Interviewer: How does an antibody grip a surface that mixes greasy side chains with acidic ones, where covering a charge without a partner is costly? That is the problem posed by this site on a DUF3303 domain-containing protein from an Acidimicrobiia bacterium. The binder is an Fv, numbered sequentially along each chain.

The target is: MTWNTALVFHYGLPVPGREAKAMEAFADAQMLYGKFAADGMCAEPETFHHLFGGGMMIIRAESLEKLFAMLEKEESKRLIDLCTFAVHDFEFTFMQTGELLMEDMGLYATVGAELGYL

The starting design is: VH: EVQLVQSGAEVKKPGASVKVSCKASGFTSVGFPIHWVRQRPGQGLEWIGWINMFTGASMFDPKFQGKARITVDASISTAYLELSRLRSDDTAVYYCSRRSLEYWGQGTLVTVSS VL: AVVMTQTPLSLPVTLGQPASISCKSSQSLLSSVGKNFLNWFQQRPGQSPKRLIYLNTNRDSGVPDRFSGSGSGTDFTLKISRVEAEDLGVYYCWQNVQQPGTFGQGTKLEIK

This is the structural model for those sequences.
Amino acid sequence: MTWNTALVFHYGLPVPGREAKAMEAFADAQMLYGKFAADGMCAEPETFHHLFGGGMMIIRAESLEKLFAMLEKEESKRLIDLCTFAVHDFEFTFMQTGELLMEDMGLYATVGAELGYL
Amino acid sequence: EVQLVQSGAEVKKPGASVKVSCKASGFTSVGFPIHWVRQRPGQGLEWIGWINMFTGASMFDPKFQGKARITVDASISTAYLELSRLRSDDTAVYYCSRRSLEYWGQGTLVTVSS
Amino acid sequence: AVVMTQTPLSLPVTLGQPASISCKSSQSLLSSVGKNFLNWFQQRPGQSPKRLIYLNTNRDSGVPDRFSGSGSGTDFTLKISRVEAEDLGVYYCWQNVQQPGTFGQGTKLEIK
């Protein structure tokens, strides 16, 4: 059984002059979410880069609640602020797949509207 | 559909303060910055600062430090710009915009007159 | 702060003719991977600004292909191959490589 809820960090190219900070952000993300994975909170982080710059880091977890628990930690908030400063077009999203997606389409529409996702 | 919807026009006297809102809706992402941009009558665009919608961390152009305050209420996906000690030269349209300014609010006219 | 200088500040054109707007930055906007962090915006009368071009050469979704960006480093150009009536307004270049983010003064495109 695979984890069907994901947090996806999206990022563009490093801002010119902030490449060292962008590398720090990437290393910090790998270390932090790698530790969360070792503690059983999520799957191992998966990173994909576009051939011409930018990329994403996918964190799969059991539930949205588990993903928010990781995001609310101060280390995650520091990472988000570093990314916002150091890379172009930083954001993150939540995604669902598999049976969870099928079961949650009605709830997703309601909760998404309340939280401003939709 | 994705939108940034701002609060309505304000008329204020010198010395007052004002709080403009910017509600983000229809976006599938949550961890992005919102920028504030000013346009005084007949003039160009001026960047004020940004706030991250999730963390609440902000940054300002130094010339607006102490004049402007940017806050967020993440539970309703709303960013705020507060301007204090208003002067007549604070009269402008104030825009919010997302990330690399790819989406813009409709603007909020703030008029400061005696 | 990085100074963005646009020329001309006012550009009268005839419909169907080309237009060209210059933007010069006081510092290079070129990244180590060859991308220029320069955006172009259009503001039609009475409307919010709209992003046209990002990373100097990429058109946003829905932007007609008559708009193109070129240049590198400190010298950039926005071109409109054939001006249409809906192109009337003010055009801005913008950078946020060095904060604070800064706009050019604007170029008003006027149609006779």

Designer: The heavy chain meets a helix bearing target I80, D81 and T84, and a strand bearing E91 and F92. The light chain covers the target loop around P16. All structures and binding outcomes here are computed predictions, with no assay behind them. Each mutant is built on the best design so far and compared with it.

Interviewer: Heavy-chain V30, in CDR-H1, makes a backbone hydrogen bond with target F92 and rests against F92 and F94. Is V30Y worth it?

Designer: Probably, yes. A gain in binding is predicted, so it is carried forward. Tyrosine keeps the same contacts, and its broad ring may suit those phenylalanines better.

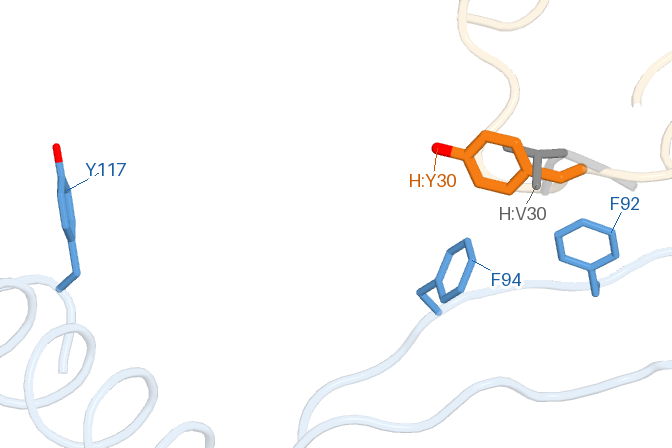
Heavy-chain V30Y with target F92, F94 and Y117, showing the old side chain in gray, the new one in orange and target residues in blue. Each close-up shows one of several predicted models, with close polar atoms joined by dashes; the text counts only contacts that most of the models share.

Interviewer: Would heavy-chain Y30I, replacing that ring beside target F92 and F94, change binding?

Designer: Yes, it is predicted to be far weaker. The local contacts persist, although heavy-chain R99 loses a salt bridge to target D89. Being hydrophobic is apparently not enough here.

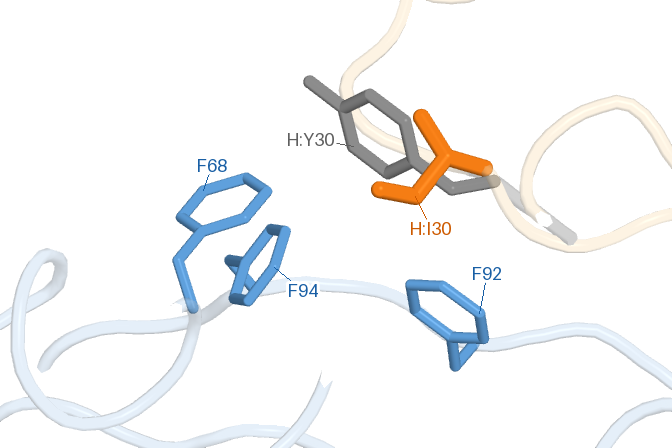
Heavy-chain Y30I with target F68, F92 and F94.

Interviewer: Heavy-chain G31 only grazes target T84, F90, E91 and F92. Is binding lower or higher after G31Y?

Designer: Much lower, by prediction. The mutant has no reliable modelled placement, so its contacts are unknown. Glycine may be sitting where a ring cannot fit.

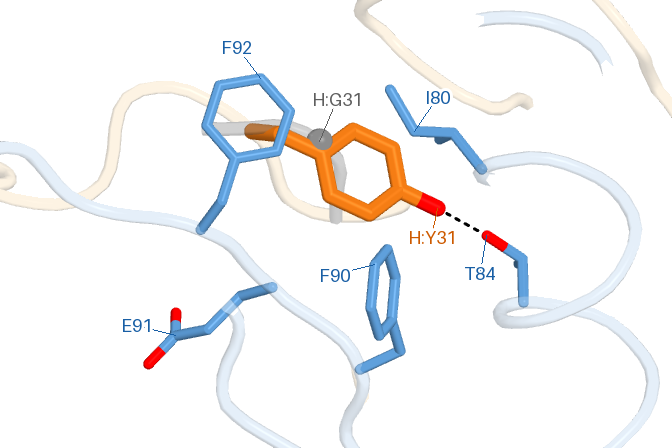
Heavy-chain G31Y with target I80, T84, F90, E91 and F92.

Interviewer: Heavy-chain A57, in CDR-H2, just brushes target D81. Is A57T worth making?

Designer: Probably, since binding is predicted to improve, and the edit stays. Threonine lies against D81 and hydrogen-bonds to it. The likely benefit is a hydroxyl donor for the carboxylate, which alanine cannot offer.

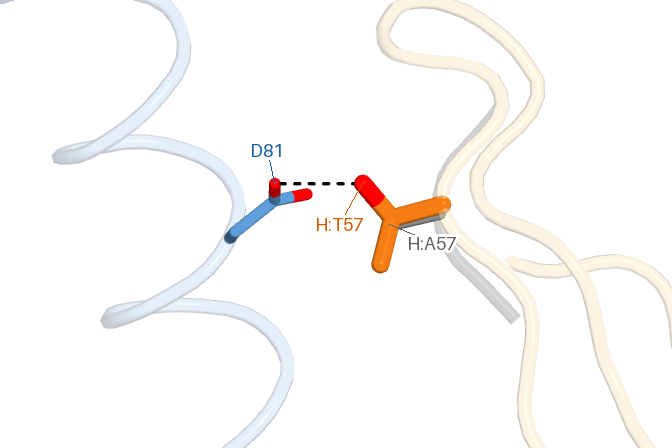
Heavy-chain A57T with target D81.

Interviewer: Heavy-chain N52, in the same loop, hydrogen-bonds to target T84. Would N52M bind any differently?

Designer: Yes, more weakly in the prediction. Methionine gives up that bond and settles against target I80 and F92. Other contacts shift, including a new backbone bond from heavy-chain G31 to target F92, but the gains seem not to repay the lost polar pairing.

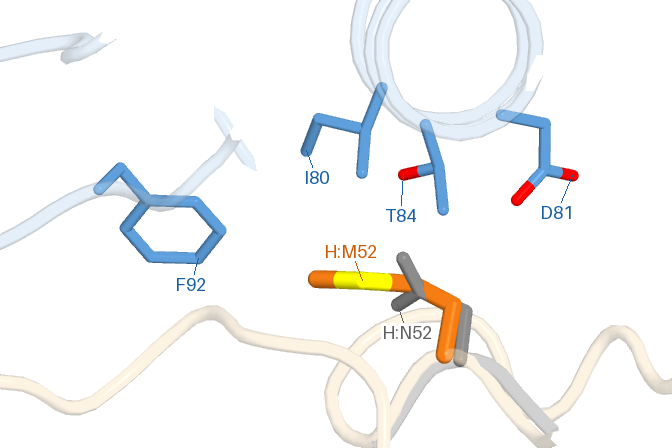
Heavy-chain N52M with target I80, D81, T84 and F92.

Interviewer: With T57 in place, heavy-chain Y30 still lies against target F92 and F94. Does reverting it, Y30V, lower or raise binding?

Designer: It lowers predicted binding. Valine keeps its F92 contacts but misses F94, while heavy-chain F54 picks up target F68. Valine did reach F94 in the starting design, so the missing ring is a more consistent explanation than that lost contact.

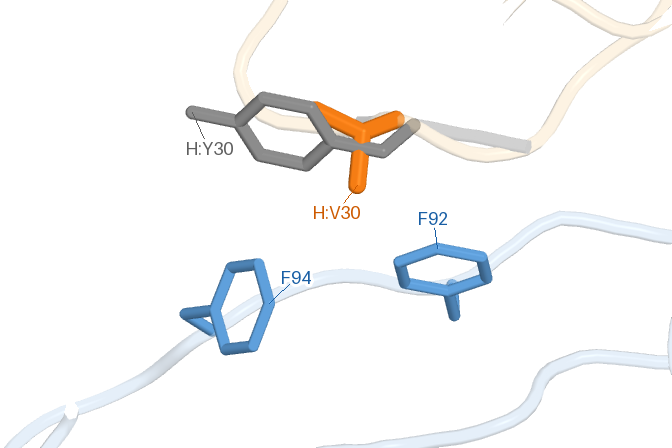
Heavy-chain Y30V with target F92 and F94.

Interviewer: Heavy-chain T55 nestles against target K77, I80 and D81, and hydrogen-bonds to D81. Is T55Y worthwhile?

Designer: Probably not; binding is predicted to fall steeply, and no dependable bound arrangement emerges. Tyrosine also has a hydroxyl, but at the end of a long ring that may crowd the helix.

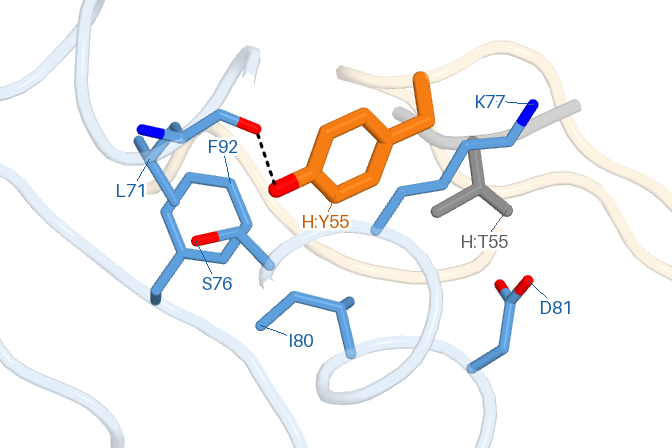
Heavy-chain T55Y with target L71, S76, K77, I80, D81 and F92.

Interviewer: Would heavy-chain Y30I, at the contact with target F92 and F94, make a difference now that T57 is present?

Designer: Yes, weaker binding is expected. Isoleucine retains the local contacts, and light-chain N96 gains a backbone hydrogen bond to target R18. Those contacts don't explain the drop.

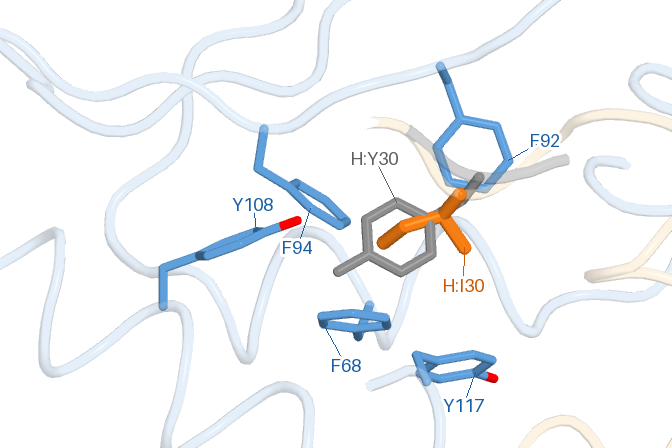
Heavy-chain Y30I with target F68, F92, F94, Y108 and Y117.

Interviewer: Light-chain V97, in CDR-L3, touches target P16 and makes a backbone hydrogen bond to R18. Is binding lower or higher after V97L?

Designer: Far lower, as computed. Leucine still touches P16, but the R18 bond goes, and heavy-chain R99 loses its hold on target D89. New contacts form, heavy-chain M59 with target F85 and light-chain Q99 with R18. The longer side chain may nudge the whole Fv out of position.

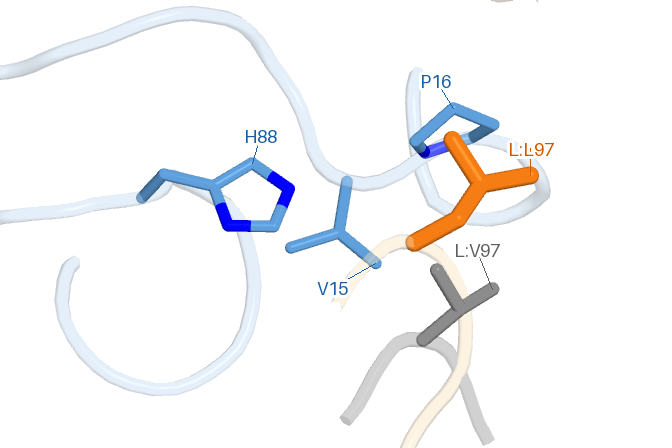
Light-chain V97L with target V15, P16 and H88.

Interviewer: Light-chain F37, in CDR-L1, spans target L13, P16 and H88. Is F37L worth it?

Designer: Probably not, as a loss of binding is predicted. Leucine keeps P16 and H88 but falls short of L13, and light-chain S31 slips off P16. The ring's breadth seems to matter.

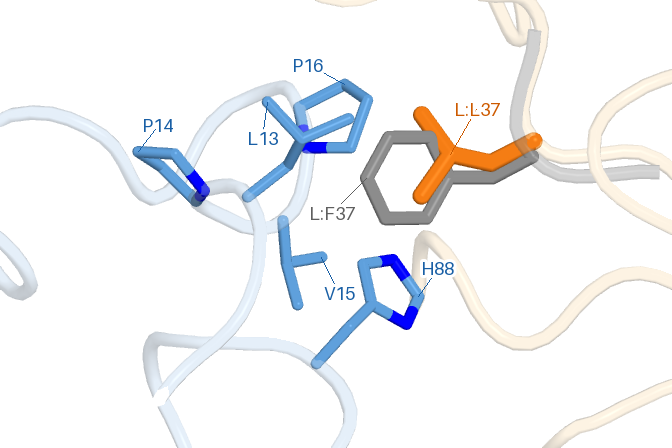
Light-chain F37L with target L13, P14, V15, P16 and H88.

Interviewer: Light-chain S31 sits against target P16. Would S31L alter binding?

Designer: Yes, the modelled binding is much weaker. Leucine still meets P16, but light-chain K35 leaves target L13 and heavy-chain R99 leaves D89, while heavy-chain Y30 and F54 reach target Y117. Such distant changes suggest that the added bulk tilts the binder.

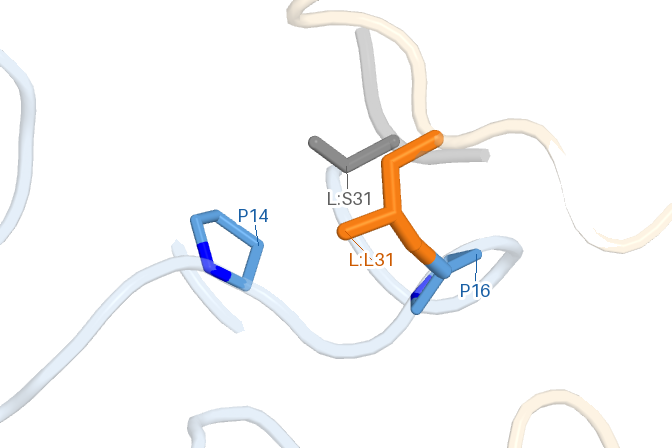
Light-chain S31L with target P14 and P16.

Interviewer: Heavy-chain R99, in CDR-H3, rests on target D89 and forms salt bridges with D89 and E91. Is binding lower or higher after R99K?

Designer: Higher, by prediction, so K99 joins Y30 and T57. Lysine lies against both acids but keeps the salt bridge only to E91. Its slimmer tip may fit better while preserving the positive charge. Evidently, more salt bridges need not mean stronger predicted binding.

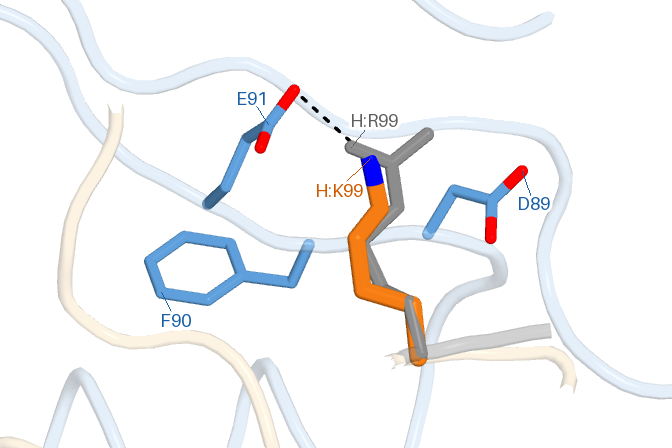
Heavy-chain R99K with target D89, F90 and E91.

Interviewer: Heavy-chain S58, in CDR-H2, has no lasting contact with the target. Is S58T worth having?

Designer: Not for binding; essentially no change is expected, and serine stays. Threonine also stays clear of the target, so its extra methyl presumably has nothing to engage.

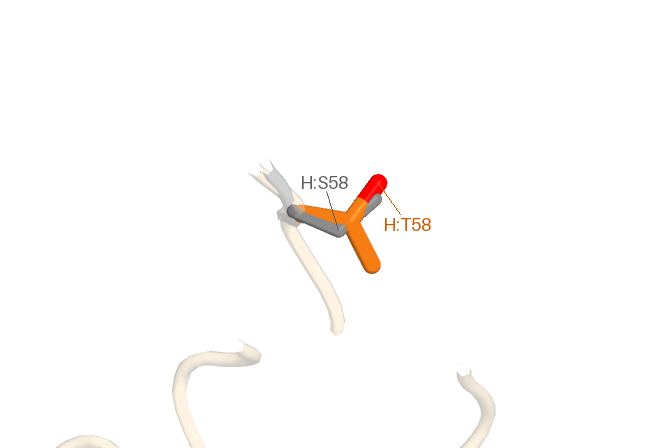
Heavy-chain S58T, with no target residue near enough to draw.

Interviewer: Heavy-chain T57 touches target D81 and hydrogen-bonds to it. Would T57P bind differently?

Designer: Yes, far more weakly in the prediction. Proline touches D81 but cannot donate a hydrogen bond. Alanine lacked that bond too, which points to the hydroxyl's value, though proline may also strain the loop.

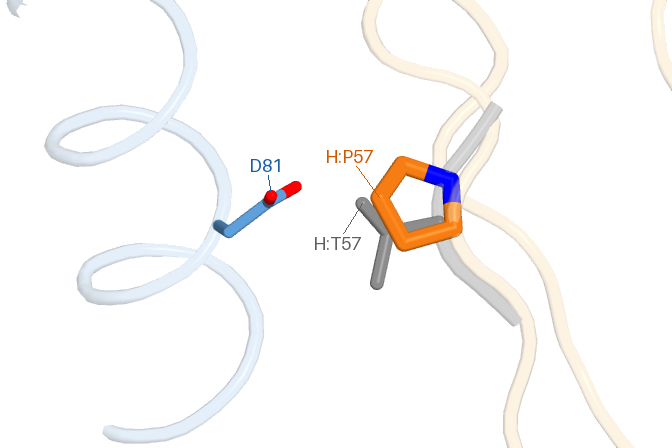
Heavy-chain T57P with target D81.

Interviewer: With K99 present, heavy-chain Y30 still contacts target F92 and F94. Is binding lower or higher after Y30I?

Designer: Predicted binding is much lower, although the contacts are unchanged. Tyrosine has beaten isoleucine in each background, and valine as well, so I infer a preference for a flat ring over a branched aliphatic side chain.

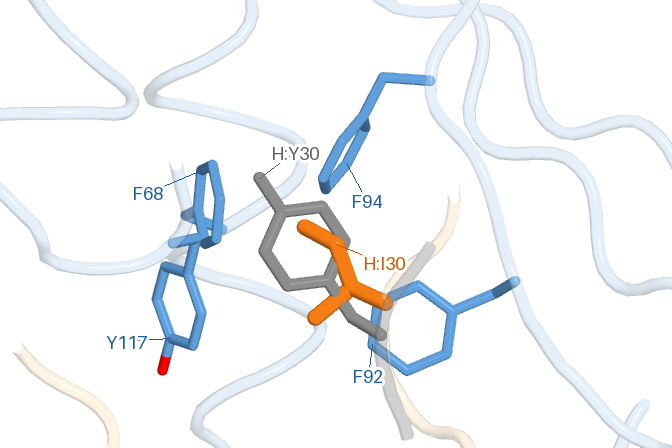
Heavy-chain Y30I with target F68, F92, F94 and Y117.

Interviewer: Heavy-chain N52 still hydrogen-bonds to target T84. Is N52M worth it alongside K99?

Designer: Probably not; a large fall in binding is predicted. This time methionine lies against T84 itself. The hydrogen bond is missing in both placements, making its loss the likeliest cause.

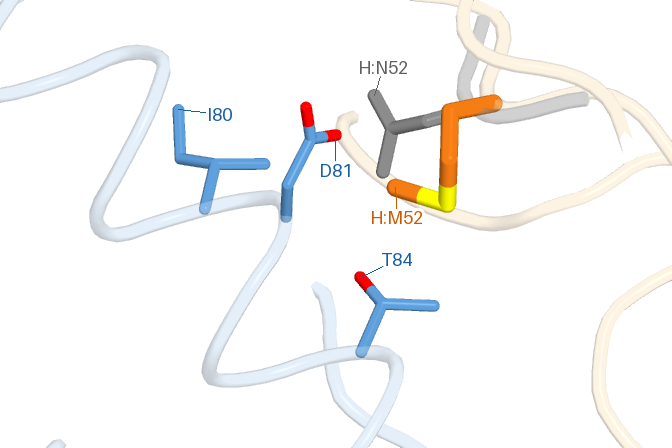
Heavy-chain N52M with target I80, D81 and T84.

Interviewer: Light-chain F37 now covers target L13, V15, P16 and H88. Would F37Q change binding?

Designer: Yes, it is expected to be far weaker. Glutamine keeps P16 and H88 and adds hydrogen bonds to H88 and the backbone of target P14. However, it loses L13 and V15, and heavy-chain K99 lets go of target D89 and E91. As with leucine, the ring's nonpolar coverage seems hard to replace.

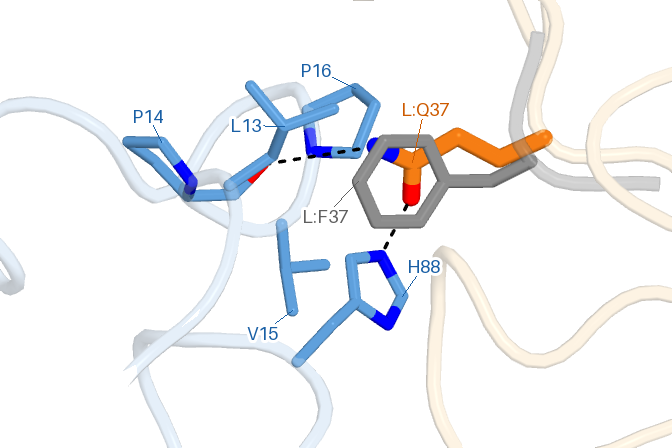
Light-chain F37Q with target L13, P14, V15, P16 and H88.

Interviewer: Which design comes out best overall?

Designer: The one with heavy-chain V30Y+A57T+R99K and the original light chain. It is predicted to bind far better than the starting design, with moderate confidence in the modelled interface.

Its sequence is: VH: EVQLVQSGAEVKKPGASVKVSCKASGFTSYGFPIHWVRQRPGQGLEWIGWINMFTGTSMFDPKFQGKARITVDASISTAYLELSRLRSDDTAVYYCSRKSLEYWGQGTLVTVSS VL: AVVMTQTPLSLPVTLGQPASISCKSSQSLLSSVGKNFLNWFQQRPGQSPKRLIYLNTNRDSGVPDRFSGSGSGTDFTLKISRVEAEDLGVYYCWQNVQQPGTFGQGTKLEIK

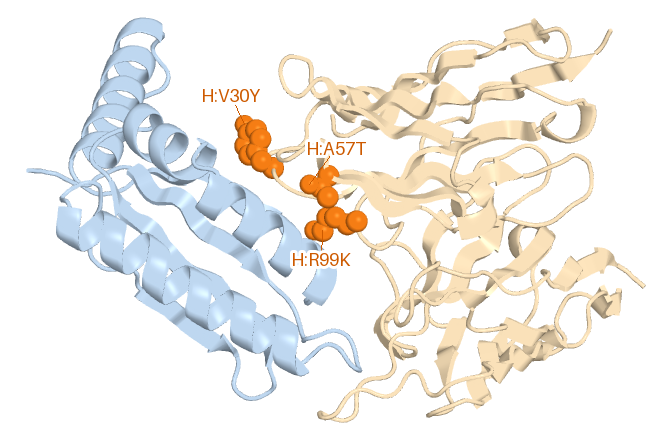
The whole final complex, with the target in pale blue, the binder in pale orange and side chains that differ from the start as orange spheres.

Interviewer: So what does this target want from a binder?

Designer: The predictions favor rings on its greasy patches: tyrosine at heavy-chain 30, beside target F92 and F94 and backbone-bonded to F92, and phenylalanine at light-chain 37, across the loop from target L13 to P16. Heavy-chain F54 also covers target L71, I80 and F92, though no edit tests it.

Along the helix they favor compact polar side chains, with heavy-chain T55 and T57 bonding to target D81, and heavy-chain N52 to target T84. The acidic pair, target D89 and E91, suits positive charge, with lysine preferred to arginine at heavy-chain 99. The untested heavy-chain S29 and R98 also engage E91, while heavy-chain S100 bonds to D89.

They disfavor added bulk at heavy-chain G31 and T55 and at light-chain S31 and V97. They also argue against proline at heavy-chain 57, trading the hydrogen bond at heavy-chain 52 for greasy contact, and replacing the rings at heavy-chain 30 or light-chain 37 with smaller side chains.